# Shaping a minibinder for an Arthrobacter polysaccharide deacetylase

The target is a polysaccharide deacetylase from Arthrobacter sp. Hiyo1, or possibly one domain of it.

Target sequence: MSLTPAESTRQICNGRVALMNMGFKVTSFAYPFASEDPATEALVKQCGFNSARGLGDTSSKDPASATLPAADTIPPANPYVTAAPDEVDSTWTLQNLENQVTHAQTTGGGWVQLTFHHIAVGTDPTLTITPALFNQFATWLAQQKTAGTVAVKTVDQVIGGTQQPAVQGLPYLPHPLRGRT

The 71-residue starting design: MSDPAEEFFSPEEIEAIQRFRRLVRSGPLDPERLAAALEELSRVTGFTLVLQFHPDSGDPDDYEVVYSLRR

Every structure and binding outcome here comes from prediction, not experiment.

The binder's first two helices lie against a target helix and the following loop, around Ala18, Met22 and Phe24. Its second strand pairs with the target backbone at Lys25, Ser28 and Ala30. Its first strand touches target Thr154 and Val155, and its third helix reaches target His118 and Ile119.

Each mutant alters the binder and is compared with the parent sequence, the best design so far.

## The first helices and the binder's tail

Q: What follows from changing glutamate 7 to tyrosine, phenylalanine 8 to tryptophan and arginine 70 to glutamine?

A: The modelled interface deteriorates sharply, and the mutant cannot be placed reliably. Binder Phe8 lies against target Gly15 and Ala18, where a larger ring may not fit. The other two positions only graze the target in the parent.

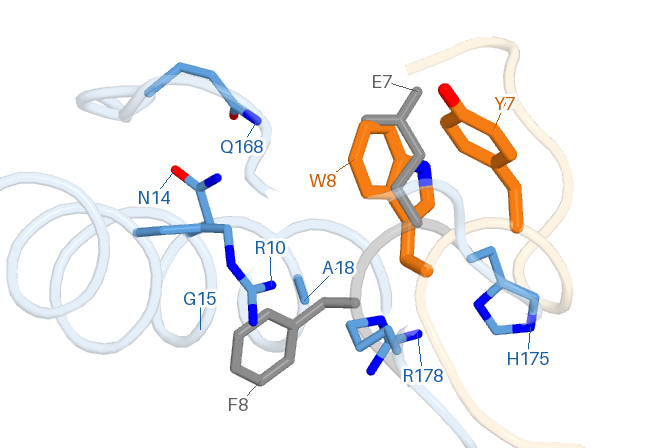
Trp8 and Tyr7 overlaid on the parent's pose near target Gly15, Ala18 and Gln168, with old side chains gray, new ones orange and target residues blue. Dashes in these pictures mark polar contacts in a single prediction; a bond that most other predictions lack is treated as absent in the text.

Q: What about aspartate 3 to asparagine, phenylalanine 9 to histidine and leucine 38 to tryptophan?

A: Predicted affinity decreases, and the pose becomes uncertain. Binder Phe9 covers target Ala18, Leu19 and Met22, a greasy patch that polar histidine may suit poorly. Binder Asp3's hydrogen bond to target Asn21 is also at stake, while Leu38 has no lasting target contact.

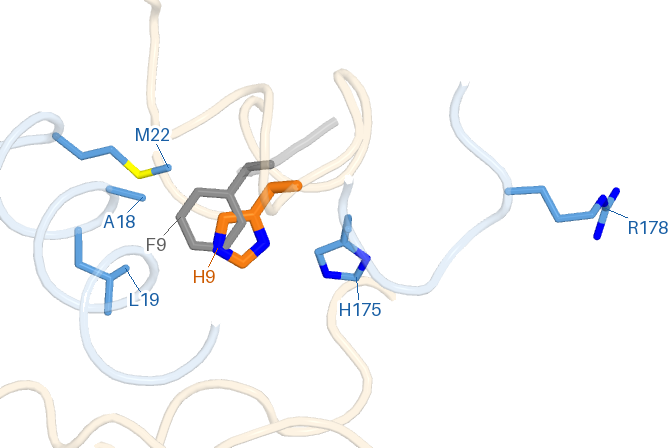
Phenylalanine 9 to histidine, near target Ala18, Leu19 and Met22.

Q: How does the binder fare with isoleucine 17 to glycine, tyrosine 67 to leucine and leucine 69 to valine?

A: It is expected to be a much weaker binder, with no dependable pose. All three side chains shrink. Glycine cannot cover target Met22 and Phe24, leucine cannot make Tyr67's hydrogen bond to the target Gln11 backbone, and valine may fall short of target Ile12 and Phe29.

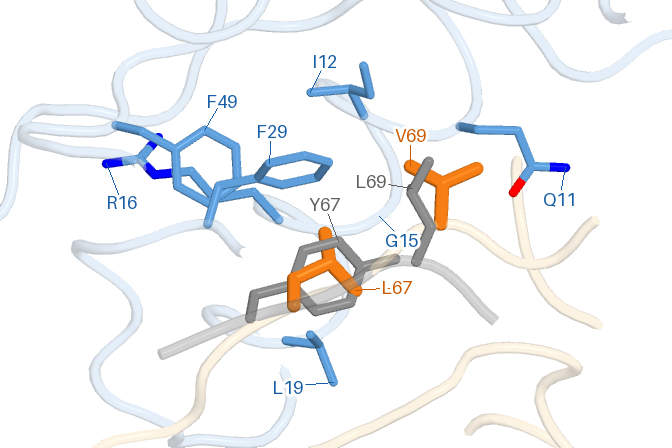
Tyrosine 67 to leucine and leucine 69 to valine, among target Gln11, Ile12, Leu19 and Phe29.

Q: And glutamate 7 to asparagine, phenylalanine 8 to leucine and glutamine 18 to glycine?

A: The combination is predicted to weaken binding, and its placement is unclear. Leucine lacks the flat face that binder Phe8 lays over target Gly15. Glycine removes the side chain touching target Met22 and may loosen the binder's second helix.

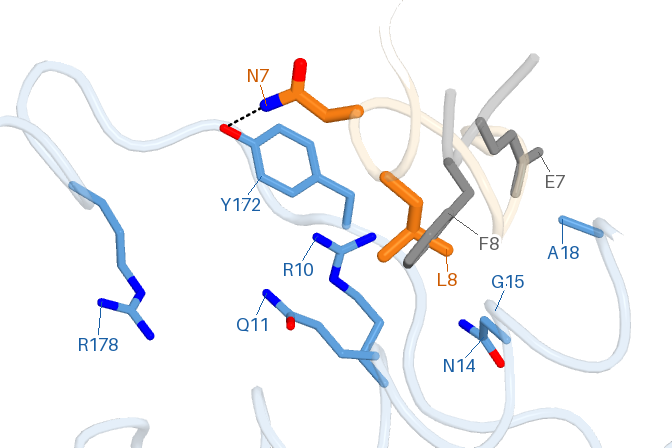
Phenylalanine 8 to leucine and glutamate 7 to asparagine, near target Asn14, Gly15 and Ala18.

Q: What comes of alanine 5 to arginine, glutamate 13 to aspartate and arginine 70 to glutamate?

A: The modelled interface deteriorates, leaving no trustworthy pose. Binder Ala5 rests against target Met22, perhaps an awkward spot for a long, charged side chain. The other positions have little or no target contact in the parent.

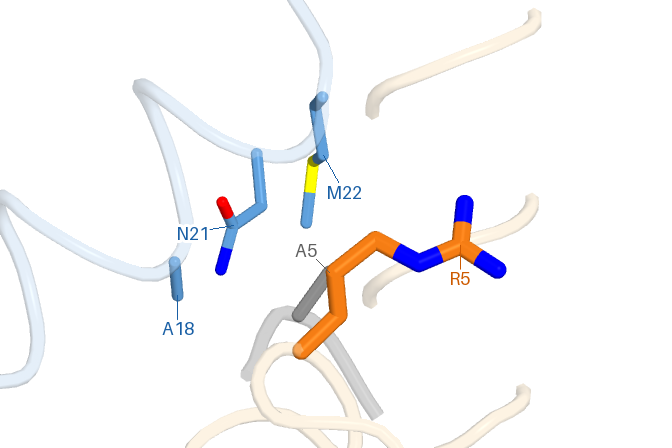
Alanine 5 to arginine, beside target Ala18, Asn21 and Met22.

## The strands and their loops

Q: Suppose we change aspartate 3 to tyrosine, glutamate 39 to glutamine and glutamate 64 to tryptophan?

A: Predicted affinity decreases, again without a settled pose. In the parent, these residues hydrogen-bond to target Asn21, His118 and Thr154, respectively. Tryptophan may be too bulky for the polar gap between target Lys25 and Asp156.

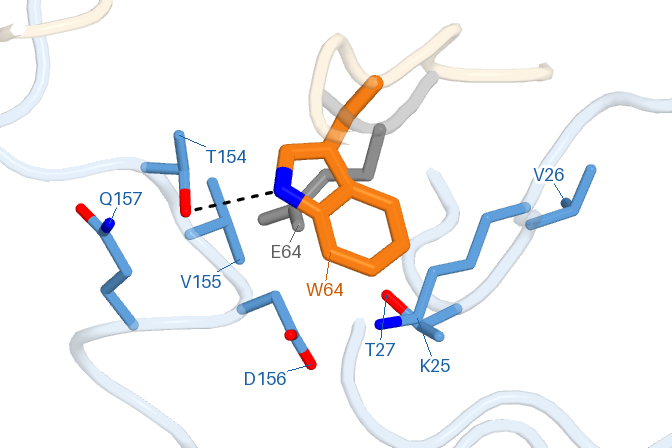
Glutamate 64 to tryptophan, near target Lys25, Thr154 and Asp156.

Q: What happens with valine 50 to glutamate, glutamine 52 to aspartate and tyrosine 67 to glutamine?

A: The modelled interface improves, and this mutant becomes the parent sequence. Binder Glu50 forms a salt bridge with target Arg53, where valine had no steady contact. Asp52 keeps the hydrogen bond to the target Val155 backbone.

Binder Gln67 preserves the strand pairing and hydrogen-bonds to the backbone of target Gln11, Ile12 and Arg16, where tyrosine bonded only to Gln11. An amide, able to donate and accept hydrogen bonds, plausibly suits this pocket, though the salt bridge may share the credit.

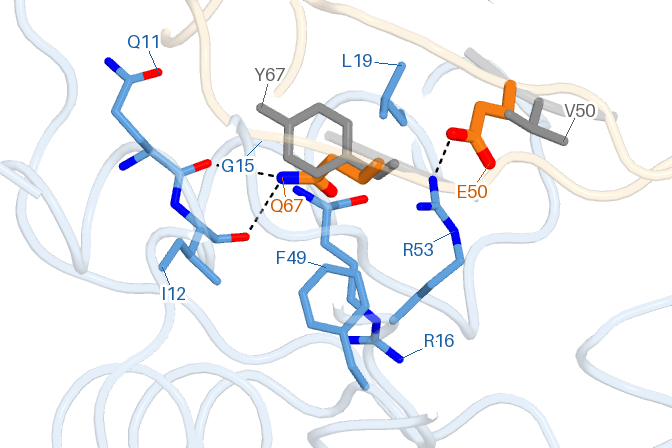
Tyrosine 67 to glutamine and valine 50 to glutamate, with target Gln11, Ile12, Arg16 and Arg53.

Q: From there, what about proline 55 to valine, glutamine 67 to methionine and arginine 70 to aspartate?

A: Predicted affinity decreases steeply. Binder Met67 occupies the same pocket and keeps the strand pairing, but loses the side-chain hydrogen bonds, suggesting that filling the space is not enough. Val55 also loosens the contact with target Val152, and Asp70 gives up arginine's contact with target Gln11.

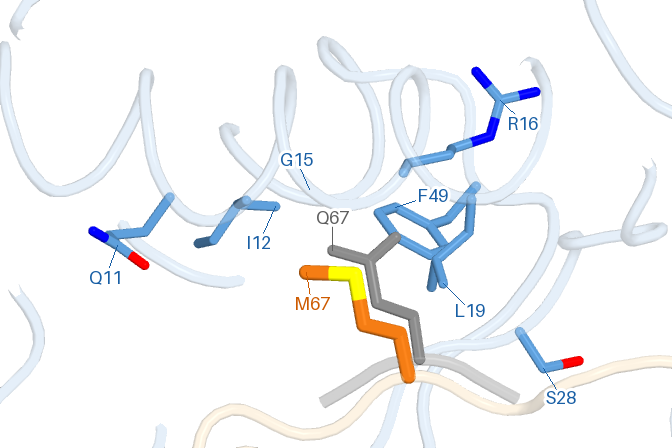
Glutamine 67 to methionine, among target Gln11, Ile12, Arg16 and Leu19.

Q: What is the effect of phenylalanine 8 to leucine, glutamate 32 to aspartate and serine 68 to asparagine?

A: This mutant is expected to be a far weaker binder, and no clear pose emerges. The ring over target Gly15 is gone again. The shorter aspartate may miss target Ile119 and Pro131, and asparagine may disturb serine's hydrogen bond to the target Ala30 backbone.

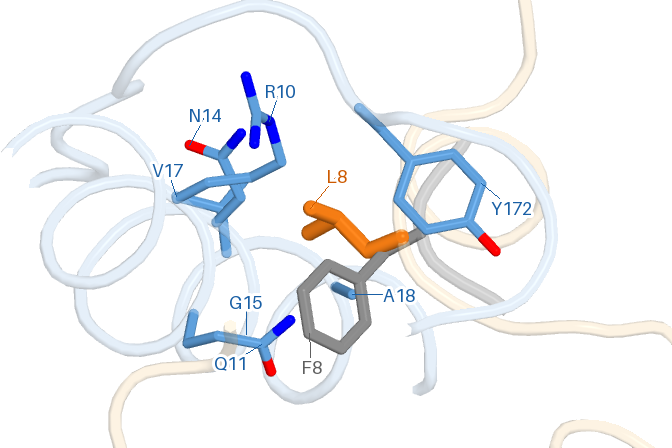
Phenylalanine 8 to leucine, overlaid on the parent's pose near target Asn14, Gly15 and Ala18.

Q: How about aspartate 52 to threonine, glutamate 64 to asparagine and serine 68 to alanine?

A: These mutations are predicted to weaken binding. Binder Thr52 still hydrogen-bonds to target Val155 but leaves Thr154. Asn64 removes a negative charge near target Asp156, yet loses contact with Lys25, and Ala68 cannot make serine's hydrogen bond to target Ala30. The losses may outweigh the relief of charge repulsion.

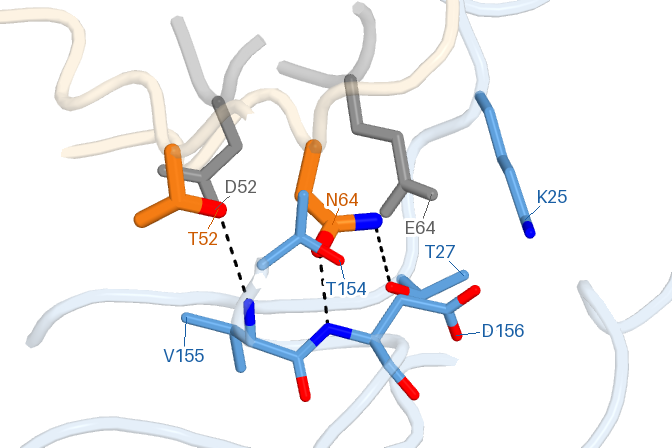
Glutamate 64 to asparagine and aspartate 52 to threonine, near target Lys25, Thr27, Thr154 and Asp156.

Q: Where do histidine 54 to serine, tyrosine 63 to glutamine and arginine 70 to asparagine lead?

A: The modelled interface deteriorates markedly. Binder Ser54 trades contact with target Thr154 for a hydrogen bond to Gln157. Gln63 still touches target Phe24 and gains a backbone bond to Lys25, while Asn70 leaves target Gln11. Losing an aromatic neighbor for Phe24 may matter, but the contacts do not explain so large a drop.

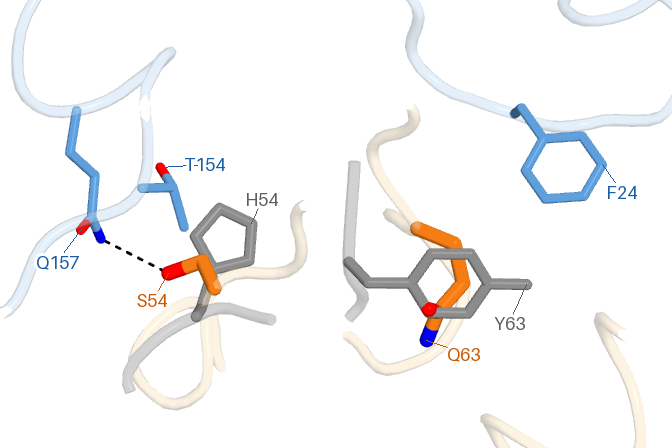
Histidine 54 to serine and tyrosine 63 to glutamine, with target Phe24, Thr154 and Gln157.

Q: What results from proline 4 to alanine, aspartate 52 to glutamate and leucine 69 to phenylalanine?

A: Predicted affinity decreases. Binder Ala4 loses target Val17, but Glu52 adds contact with target Val155, and Phe69 reaches further, to target Leu3, Gln11 and Thr40. Elsewhere, binder Arg21 loses its hydrogen bond to target Gly23. The larger side chains may nudge the binder out of position, though the cause is unclear.

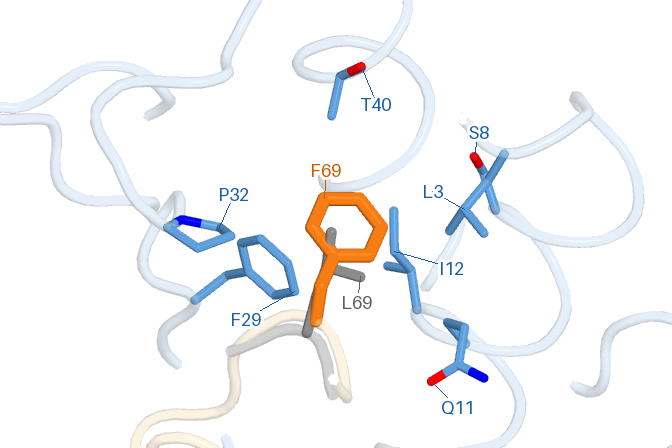
Leucine 69 to phenylalanine, among target Leu3, Ile12, Phe29, Pro32 and Thr40.

Q: And proline 4 to alanine together with glutamate 64 to threonine and valine 65 to leucine?

A: This mutant is expected to be a stronger binder and takes over as the parent sequence. Binder Leu65 keeps its contacts with target Phe24 and Lys25 and now reaches the hydrophobic Leu19. Thr64 gives up a hydrogen bond to target Thr27 and sheds the charge beside Asp156, although binder Asp52 now sits near that residue. Unlike asparagine, threonine stays against target Lys25, and it suits a strand. Ala4, also present in the previous mutant, seems tolerated at least.

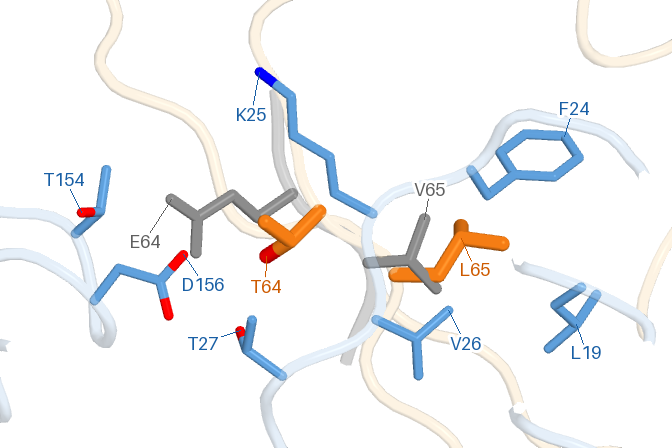
Valine 65 to leucine and glutamate 64 to threonine, near target Leu19, Phe24, Lys25 and Asp156.

## Around target Leu19 and Met22

Q: What do glutamate 7 to arginine, isoleucine 17 to leucine and leucine 49 to phenylalanine do?

A: Predicted affinity increases, and these mutations are carried forward. Binder Leu17 keeps target Met22 and Phe24 and adds Leu19. Binder Phe49 also reaches target Leu19, where leucine had no steady contact. Arg7 loses glutamate's contact with target Tyr172, so fuller burial of Leu19 is the likelier explanation.

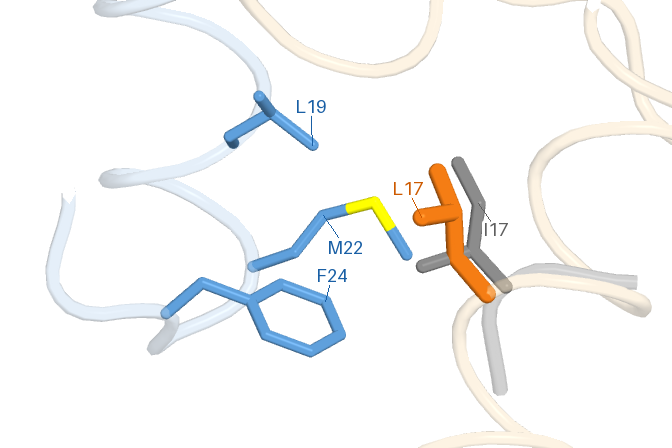
Isoleucine 17 to leucine, against target Leu19, Met22 and Phe24.

Q: What about methionine 1 to alanine, phenylalanine 9 to tyrosine and isoleucine 14 to leucine?

A: The modelled interface deteriorates. Binder Ala1 loses methionine's contact with target Met22, while Tyr9 and Leu14 keep their predecessors' partners. Less cover for Met22, or a hydroxyl beside target Ala18 and Leu19, could be responsible.

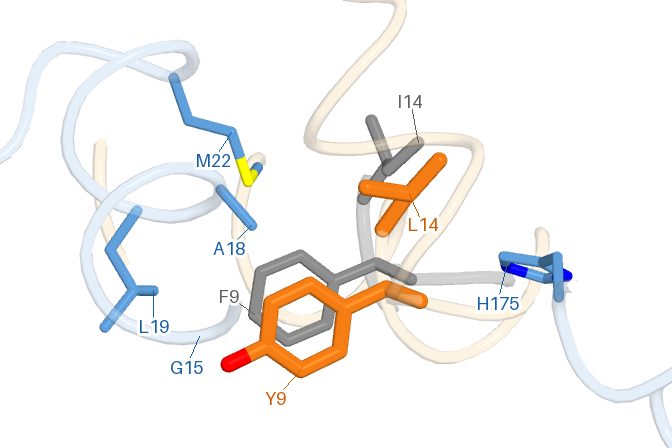
Phenylalanine 9 to tyrosine and isoleucine 14 to leucine, near target Ala18, Leu19 and Met22.

## What the target wants

The best design carries Ala4, Arg7, Leu17, Phe49, Glu50, Asp52, Thr64, Leu65 and Gln67. It has a confidently modelled interface and is expected to be a much stronger binder than the starting design.

Final sequence: MSDAAERFFSPEEIEALQRFRRLVRSGPLDPERLAAALEELSRVTGFTFELDFHPDSGDPDDYTLVQSLRR

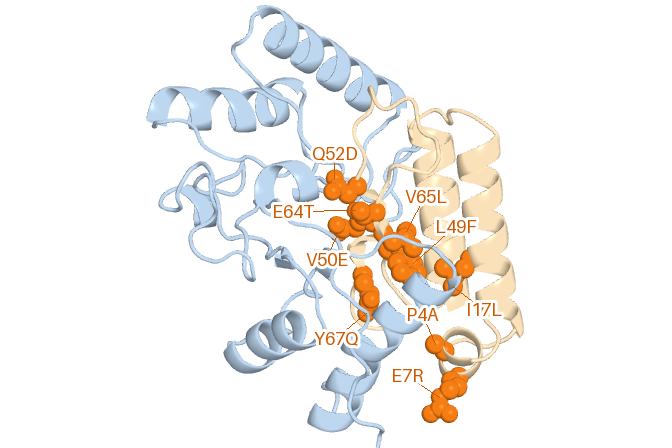
The final complex, with the target pale blue, the binder pale orange and side chains changed from the start as orange spheres.

Because mutations always come in groups, each preference is an inference. The predictions favor hydrophobic cover for target Leu19, Met22 and Phe24, supplied by binder Phe9, Leu17, Phe49, Tyr63 and Leu65. They also favor phenylalanine at binder position 8, over target Gly15, and leucine at 69, against target Ile12 and Phe29.

Along the paired strand, they favor glutamine at binder position 67 to hydrogen-bond with the target helix backbone, and a small, neutral threonine at 64. Nearby, binder Glu50 answers the positive charge of target Arg53, and Asp52 holds the target Val155 backbone.

The predictions argue against purely hydrophobic side chains at binder position 67, tryptophan at 64, glycine in the second helix, and replacing the phenylalanines at 8 and 9. Binder Arg70 is also best left alone, since every mutant that replaces it is predicted to weaken binding.